Target, a peptidoglycan-binding domain-containing protein from Xanthomonas sp. MUS 060: MTAHPLEPGDRSVAVQSLQQHLQAIGATDHDGKAIRDDKHYGPRTQQAVENFQRWAGREPTGIADPGTLEALQTHAQFAARQKTQDLATDRPPFGRPS

Starting antibody Fv: VH: EVKLEESGGGLVQAGGSMKLSCVASGFTFSYYFMNWVRQSPEKGLEWVAEIRSKLLDYATHYAESVKGRFSISRDDSRSTVYLQMNNLRAEDTGIYYCTRDPYYYNDGREYWGQGTSVTVSS VL: DIVLTQSPASLAVSPGQRATISCRPSESLSKSGRLGFNWFQQKPGQPPKLLIYAASKLESGVPARFTGSGSGTDFSLNIHPMEEDDIAMYFCQQKNYNSWTFGGGTKLEIK

Predicted structure:
């Protein structure tokens, strides 16, 4: 999985994994809407990758290159831990639009 | 409970230096971007500097008005962010807040400290 | 950098009426730029408090009488009905990946 980027138009389980990482950090398209994990690297997935890259200070290509994939996976792990911590407090993590 | 406590402000002469600290608690400090924002009656709110998380190699960004004079840093082991201010000017006078930037999709929650006052006299 | 021009500088509104605060970026914000557009409330002696994020999304615990809207170069915050608890300074903000910009603020008072 380290040799090739994921690109718009791709359809695969690897795209689904990318989409699940994007969901875990709450990444959205340019309209602020959540994406699905439908295994299809469509326009909404592309926009979510762009938004993550921009936030992370990376070139916002919309292409999930190996560096983007690694960063996204790591941030998804941290986001999952933070959401678990938020559920254990008074502040609900759900209700955030995306 | 998220808590941010700024310290180190006070009176300083123009051309002088000062170092602010902000101690954080109640969250995993190393995951978050930290910022300094200042406020004065004349200029309102002004963003000053950002330092990103360890994951983003502690990258820093500065407002143009402070580049070359101010330096933001952090010590994750002490859950503390710092602002070193050099060659201070009268227009740097204000209340300095440290803020926790939301972790990308953490419900948009920003936390701000109570602020520390900086007065630069001529 | 983007400059946010906020108007009016001061506004007095009768209880129960509508308060409208405008914020105009110096450049048209893209849809993704709009995601970084926020509104803050600041009461005397307190730090700013987030009200609205992504131009129109209500922060947790903020009353539904606060409404954010707009796109491009024209953003607004509406408060309806106006209540005494809403007396404060209000600021718009735009976050980019490497810089933040605030509007000049609007002082909201009861008429």

The site was largely helical. The target's W55 and A56 lay near I25 and a loop running from G26 to G32, while a second helical stretch presented T74, H75, F78, A79 and Q82. Nothing here was made or tested in a laboratory, so all structures and binding effects are predictions. Antibody residues carry HC (heavy chain) or LC (light chain) and are numbered sequentially along each chain; residues without a prefix belong to the target. The starting antibody served as the first lead.

The first candidate, HC Y104I/LC E59D, was predicted to reduce affinity compared with the current lead. HC Y104, in CDR-H3, had rested against I25, A27 and W55, whereas LC E59, in CDR-L2, had no stable partner. The candidate could not be placed reliably on the target. Isoleucine may have lacked the reach and flat face to cover that patch, though neither mutation was tested alone.

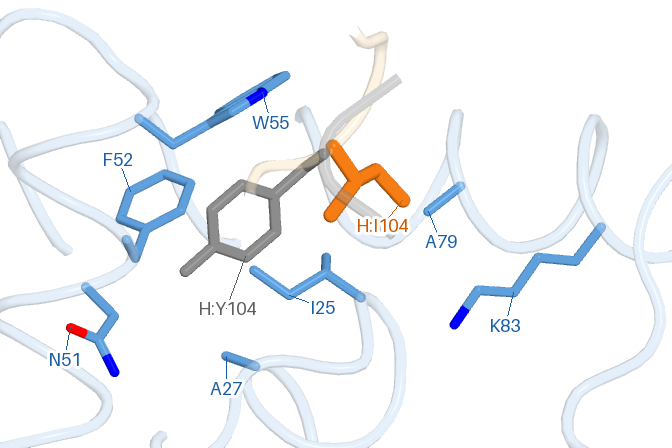
HC Y104I near I25, A27 and W55, with the old side chain gray, the new one orange and target residues blue. Here and below, any dashes link polar atoms that lie close in one sampled model; the discussion ignores those that don't recur across predictions.

Following HC F33M/L56I, the antibody was expected to bind less tightly. HC F33, in CDR-H1, had lain against W55, and HC L56, in CDR-H2, against A56. No dependable pose emerged. Both mutations kept hydrophobic character, so shape may have mattered: methionine has no ring to set against tryptophan, and isoleucine branches closer to the backbone than leucine.

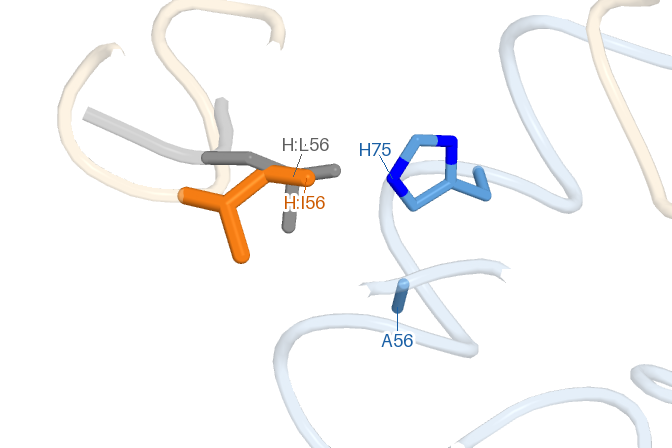
HC L56I beside A56 and H75.

HC R52N/G108W was expected to weaken binding. HC R52, in CDR-H2, had only grazed W55, A56 and G57, and HC G108, in CDR-H3, had grazed R96. Such faint contacts did not explain the result, and the new pose was uncertain. Replacing glycine with tryptophan can restrict a loop, but the shortened arginine could equally have been responsible.

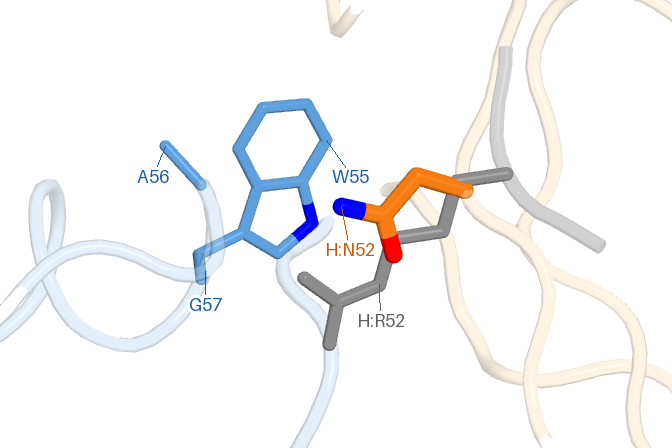
HC R52N with W55, A56 and G57.

With HC Y104W/LC K31H in place, predicted affinity fell. HC Y104 had covered I25, A27 and W55, while LC K31, in CDR-L1, had touched H30 and formed a salt bridge with D31. The new contacts could not be established. Tryptophan may have been too bulky, and the shorter, mostly neutral histidine would be a poor substitute for lysine opposite an aspartate.

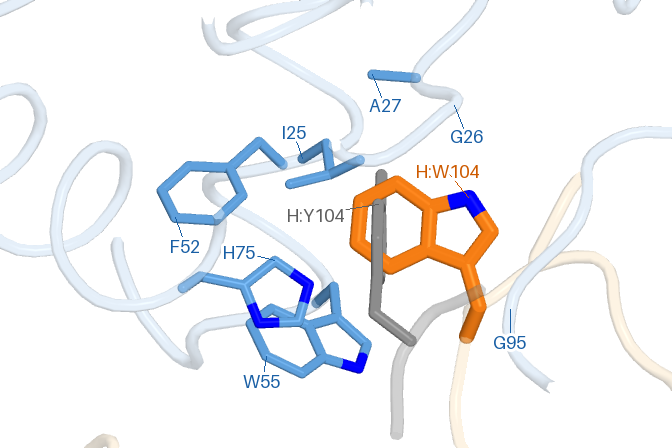
HC Y104W among I25, A27, F52 and W55.

HC L56F alone was predicted to reduce affinity. The leucine had met A56, and the phenylalanine version gave no trustworthy pose. The larger ring was apparently not accommodated in this background.

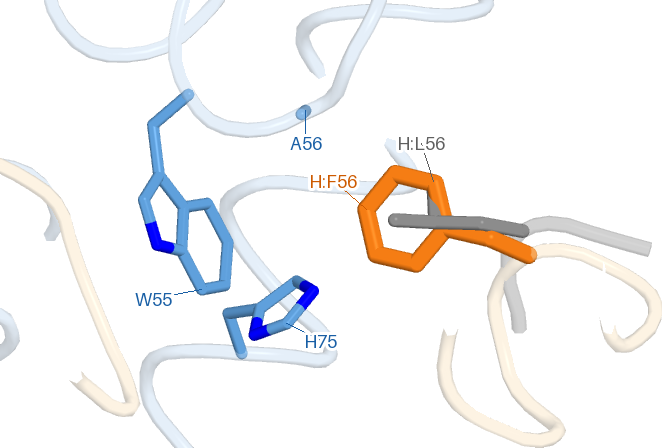
HC L56F near W55, A56 and H75.

After LC K95D, the antibody was expected to bind less tightly. This CDR-L3 lysine had made no consistent contact, yet reversing its charge left the binding mode unresolved. Direct contacts offered no explanation, although an effect on the neighboring loops was possible.

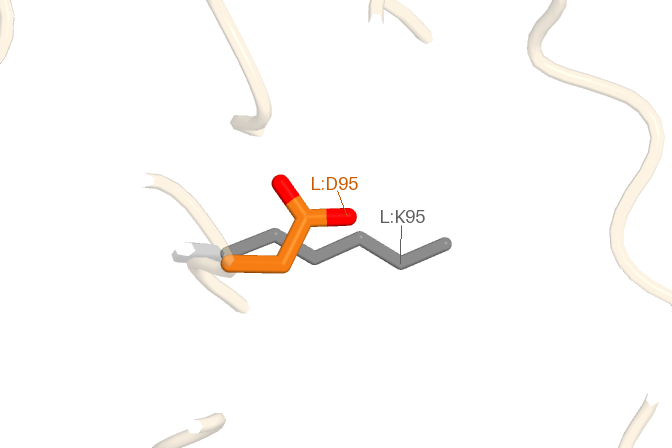
LC K95D laid onto the earlier design's pose, with no target residue close enough to draw.

HC L55I/L56F was expected to weaken binding. HC L55, in CDR-H2, had nestled against T74, H75 and F78, with its neighbor on A56. Again the complex was poorly defined. Since HC L56F had already fared worse alone, this showed only that isoleucine next door did not rescue it.

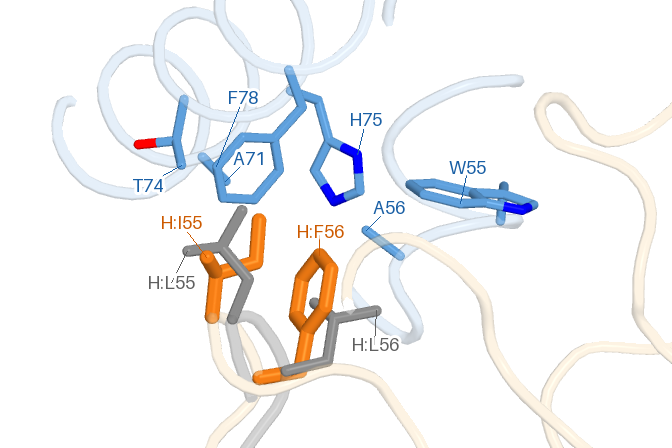
HC L55I/L56F with W55, A56, T74, H75 and F78.

When HC L56F/Y103L was introduced, predicted affinity rose sharply, and this candidate became the current lead. HC F56 reached W55 as well as A56. In CDR-H3, HC Y103 had leaned on H75 and hydrogen-bonded to it; the leucine bonded to H75 through its backbone and set its side chain against A79. The pose shifted, bringing HC T28 into hydrogen bonds with Q82 and Q85, while LC Y97 lost contact with R54.

The comparison with HC L56F alone showed that HC Y103L made the difference in that background, plausibly because a smaller side chain let the antibody settle against the helix. Whether the phenylalanine also helped remained unknown, since HC Y103L was never tried without it.

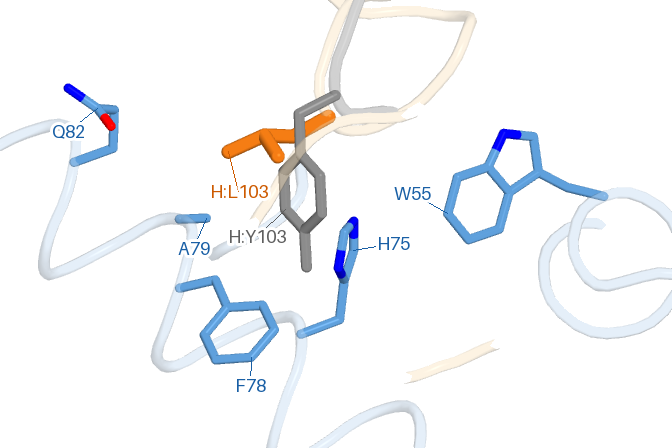
HC Y103L with W55, H75, F78, A79 and Q82.

HC G26Y/Y32L, compared with the new lead, was predicted to reduce affinity greatly. In CDR-H1, HC G26 had just brushed D86, and HC Y32 had rested on Q82. The candidate had no reliable placement. Losing the ring against Q82 or the glycine's backbone freedom could each have unsettled the loop.

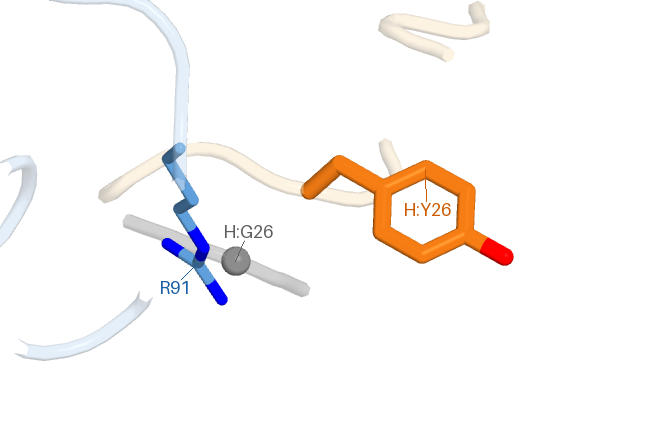
HC G26Y with R91.

Following HC Y31W/R52L, the antibody was expected to bind far less tightly. HC Y31, in CDR-H1, had spanned F78, R81 and Q82, and HC R52 had by now been hydrogen-bonding to the backbone of W55 and A56. The resulting pose was uncertain. Leucine's side chain cannot supply those bonds, and tryptophan may have fitted the helix poorly, but the two effects were not separated.

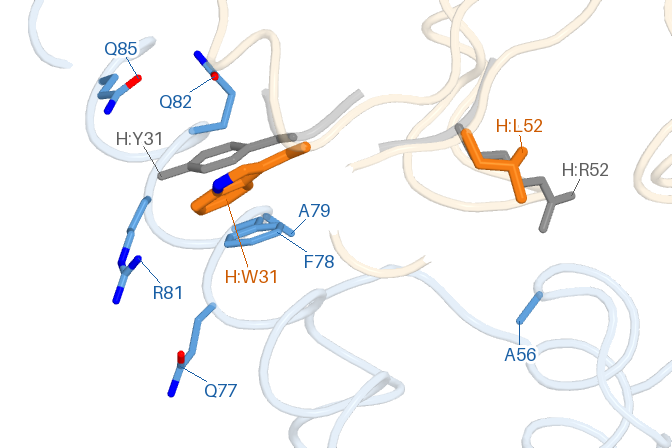
HC Y31W/R52L laid onto the earlier design's pose, with A56, F78, R81 and Q82.

HC D107Q was expected to improve binding, and it was carried forward into the current lead. The CDR-H3 aspartate had lacked a steady partner, whereas glutamine hydrogen-bonded to the backbone of G26. Glutamine is longer and, unlike a charged aspartate, can donate a hydrogen bond to a carbonyl, which probably explained the gain. It came despite the loss of the side-chain bond from HC T28 to Q82.

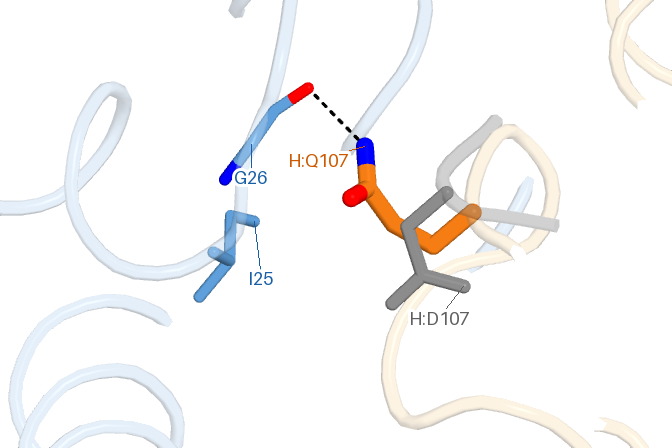
HC D107Q beside I25 and G26.

With HC L103F, predicted affinity fell steeply. The leucine had touched A79 and Q82. Phenylalanine kept the backbone bond to H75 and met I25, H75, F78 and A79, but both it and HC Y31 lost contact with Q82. Touching more residues was therefore no guarantee of a better fit; the ring may have held the antibody away from that part of the helix.

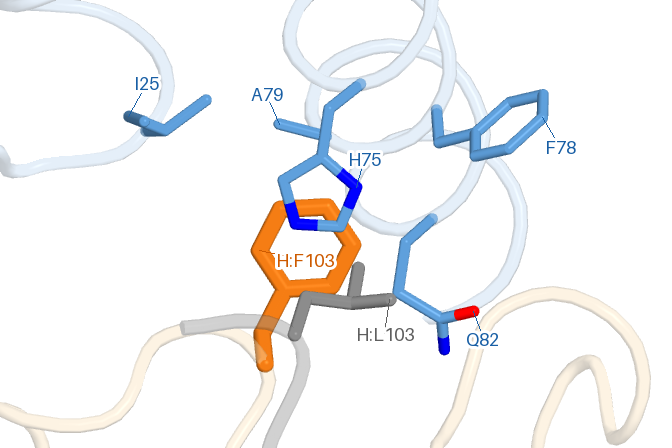
HC L103F among I25, H75, F78, A79 and Q82.

HC L103Y/Y105F was predicted to reduce affinity substantially. The restored tyrosine lay against W55, giving up the leucine's contacts with H75, A79 and Q82. HC 105, also in CDR-H3, met W55 with either ring. HC T28 lost its backbone bond to Q82, although HC Y32 gained a hydrogen bond to D86. The result fitted a preference for leucine over aromatics at HC 103, but the missing hydroxyl at HC 105 could have contributed.

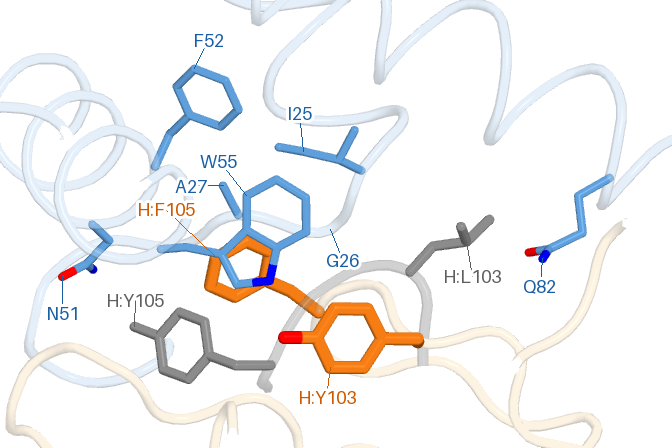
HC L103Y/Y105F with I25, F52, W55 and Q82.

After HC Y31L/Y32L, the antibody was expected to bind much less tightly. Together the tyrosines had covered F78, R81 and Q82, and with leucines no credible pose was found. Broad rings with polar tips probably suited this partly polar surface better than smaller aliphatic groups did.

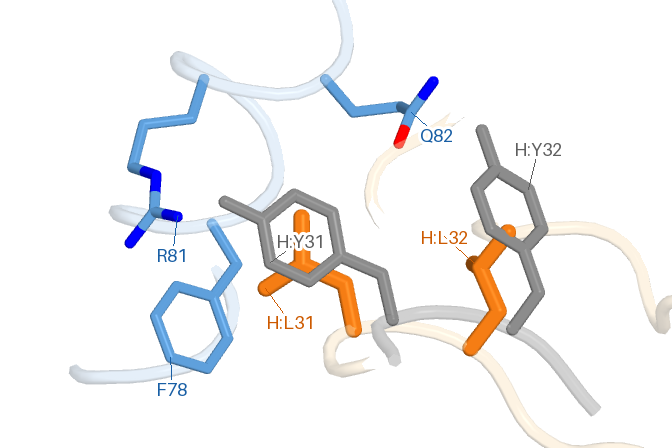
HC Y31L/Y32L with F78, R81 and Q82.

LC Y97F was expected to leave binding about as it was, and the current lead was kept. This CDR-L3 tyrosine had regained R54 and also touched W55. Phenylalanine kept both contacts, while HC Y105 picked up N51. The hydroxyl thus appeared dispensable.

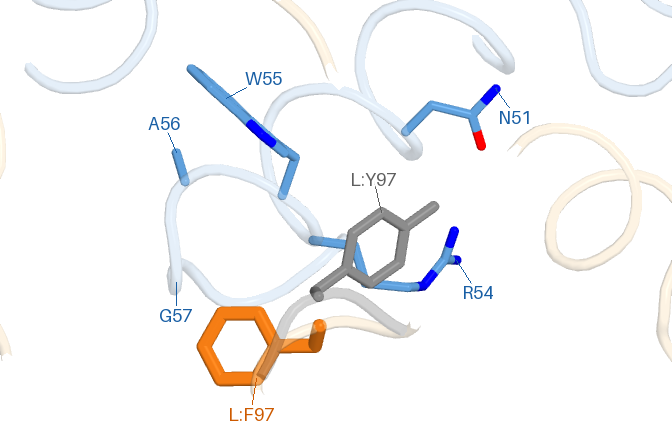
LC Y97F with N51, R54, W55 and G57.

The best design overall carried HC L56F/Y103L/D107Q. It had a confidently modelled interface and was predicted to bind far better than the starting antibody.

Its sequence was: VH: EVKLEESGGGLVQAGGSMKLSCVASGFTFSYYFMNWVRQSPEKGLEWVAEIRSKLFDYATHYAESVKGRFSISRDDSRSTVYLQMNNLRAEDTGIYYCTRDPLYYNQGREYWGQGTSVTVSS VL: DIVLTQSPASLAVSPGQRATISCRPSESLSKSGRLGFNWFQQKPGQPPKLLIYAASKLESGVPARFTGSGSGTDFSLNIHPMEEDDIAMYFCQQKNYNSWTFGGGTKLEIK

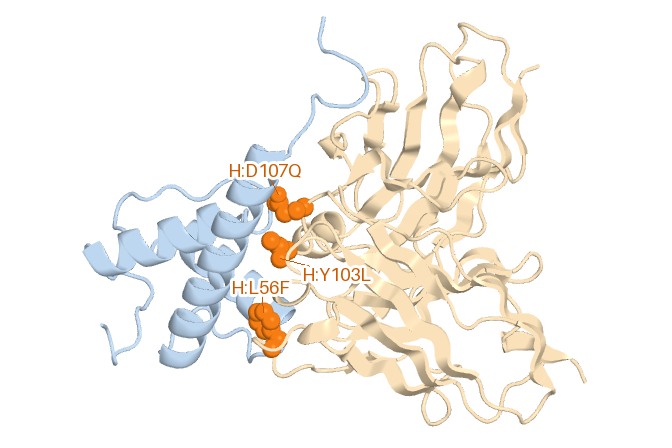
The final complex, with the target pale blue, the antibody pale orange and the side chains that differ from the start as orange spheres.

Taken together, the predictions favored an aromatic surround for W55, supplied by HC F33, F56, Y104 and Y105 and by either tyrosine or phenylalanine at LC 97. Along the helix from T74 to Q85, they favored leucine at HC 103, supported by HC L55, the tyrosines at HC 31 and 32, and hydrogen bonds from HC T28. The target's backbone suited hydrogen-bond donors, with HC N106 and Q107 at G26, HC R52 at W55 and HC Y104 at F52. Positive side chains met its acids, LC K31 at D31 and HC R109 at D86.

The clearest things to avoid were an aromatic ring at HC 103, leucines in place of both HC Y31 and Y32, and aspartate at LC 95. Replacing HC F33, R52 or Y104 or LC K31 also looked risky, though that evidence came only from paired mutations. HC F56 was favored only in the company of HC L103, so the two are best carried together.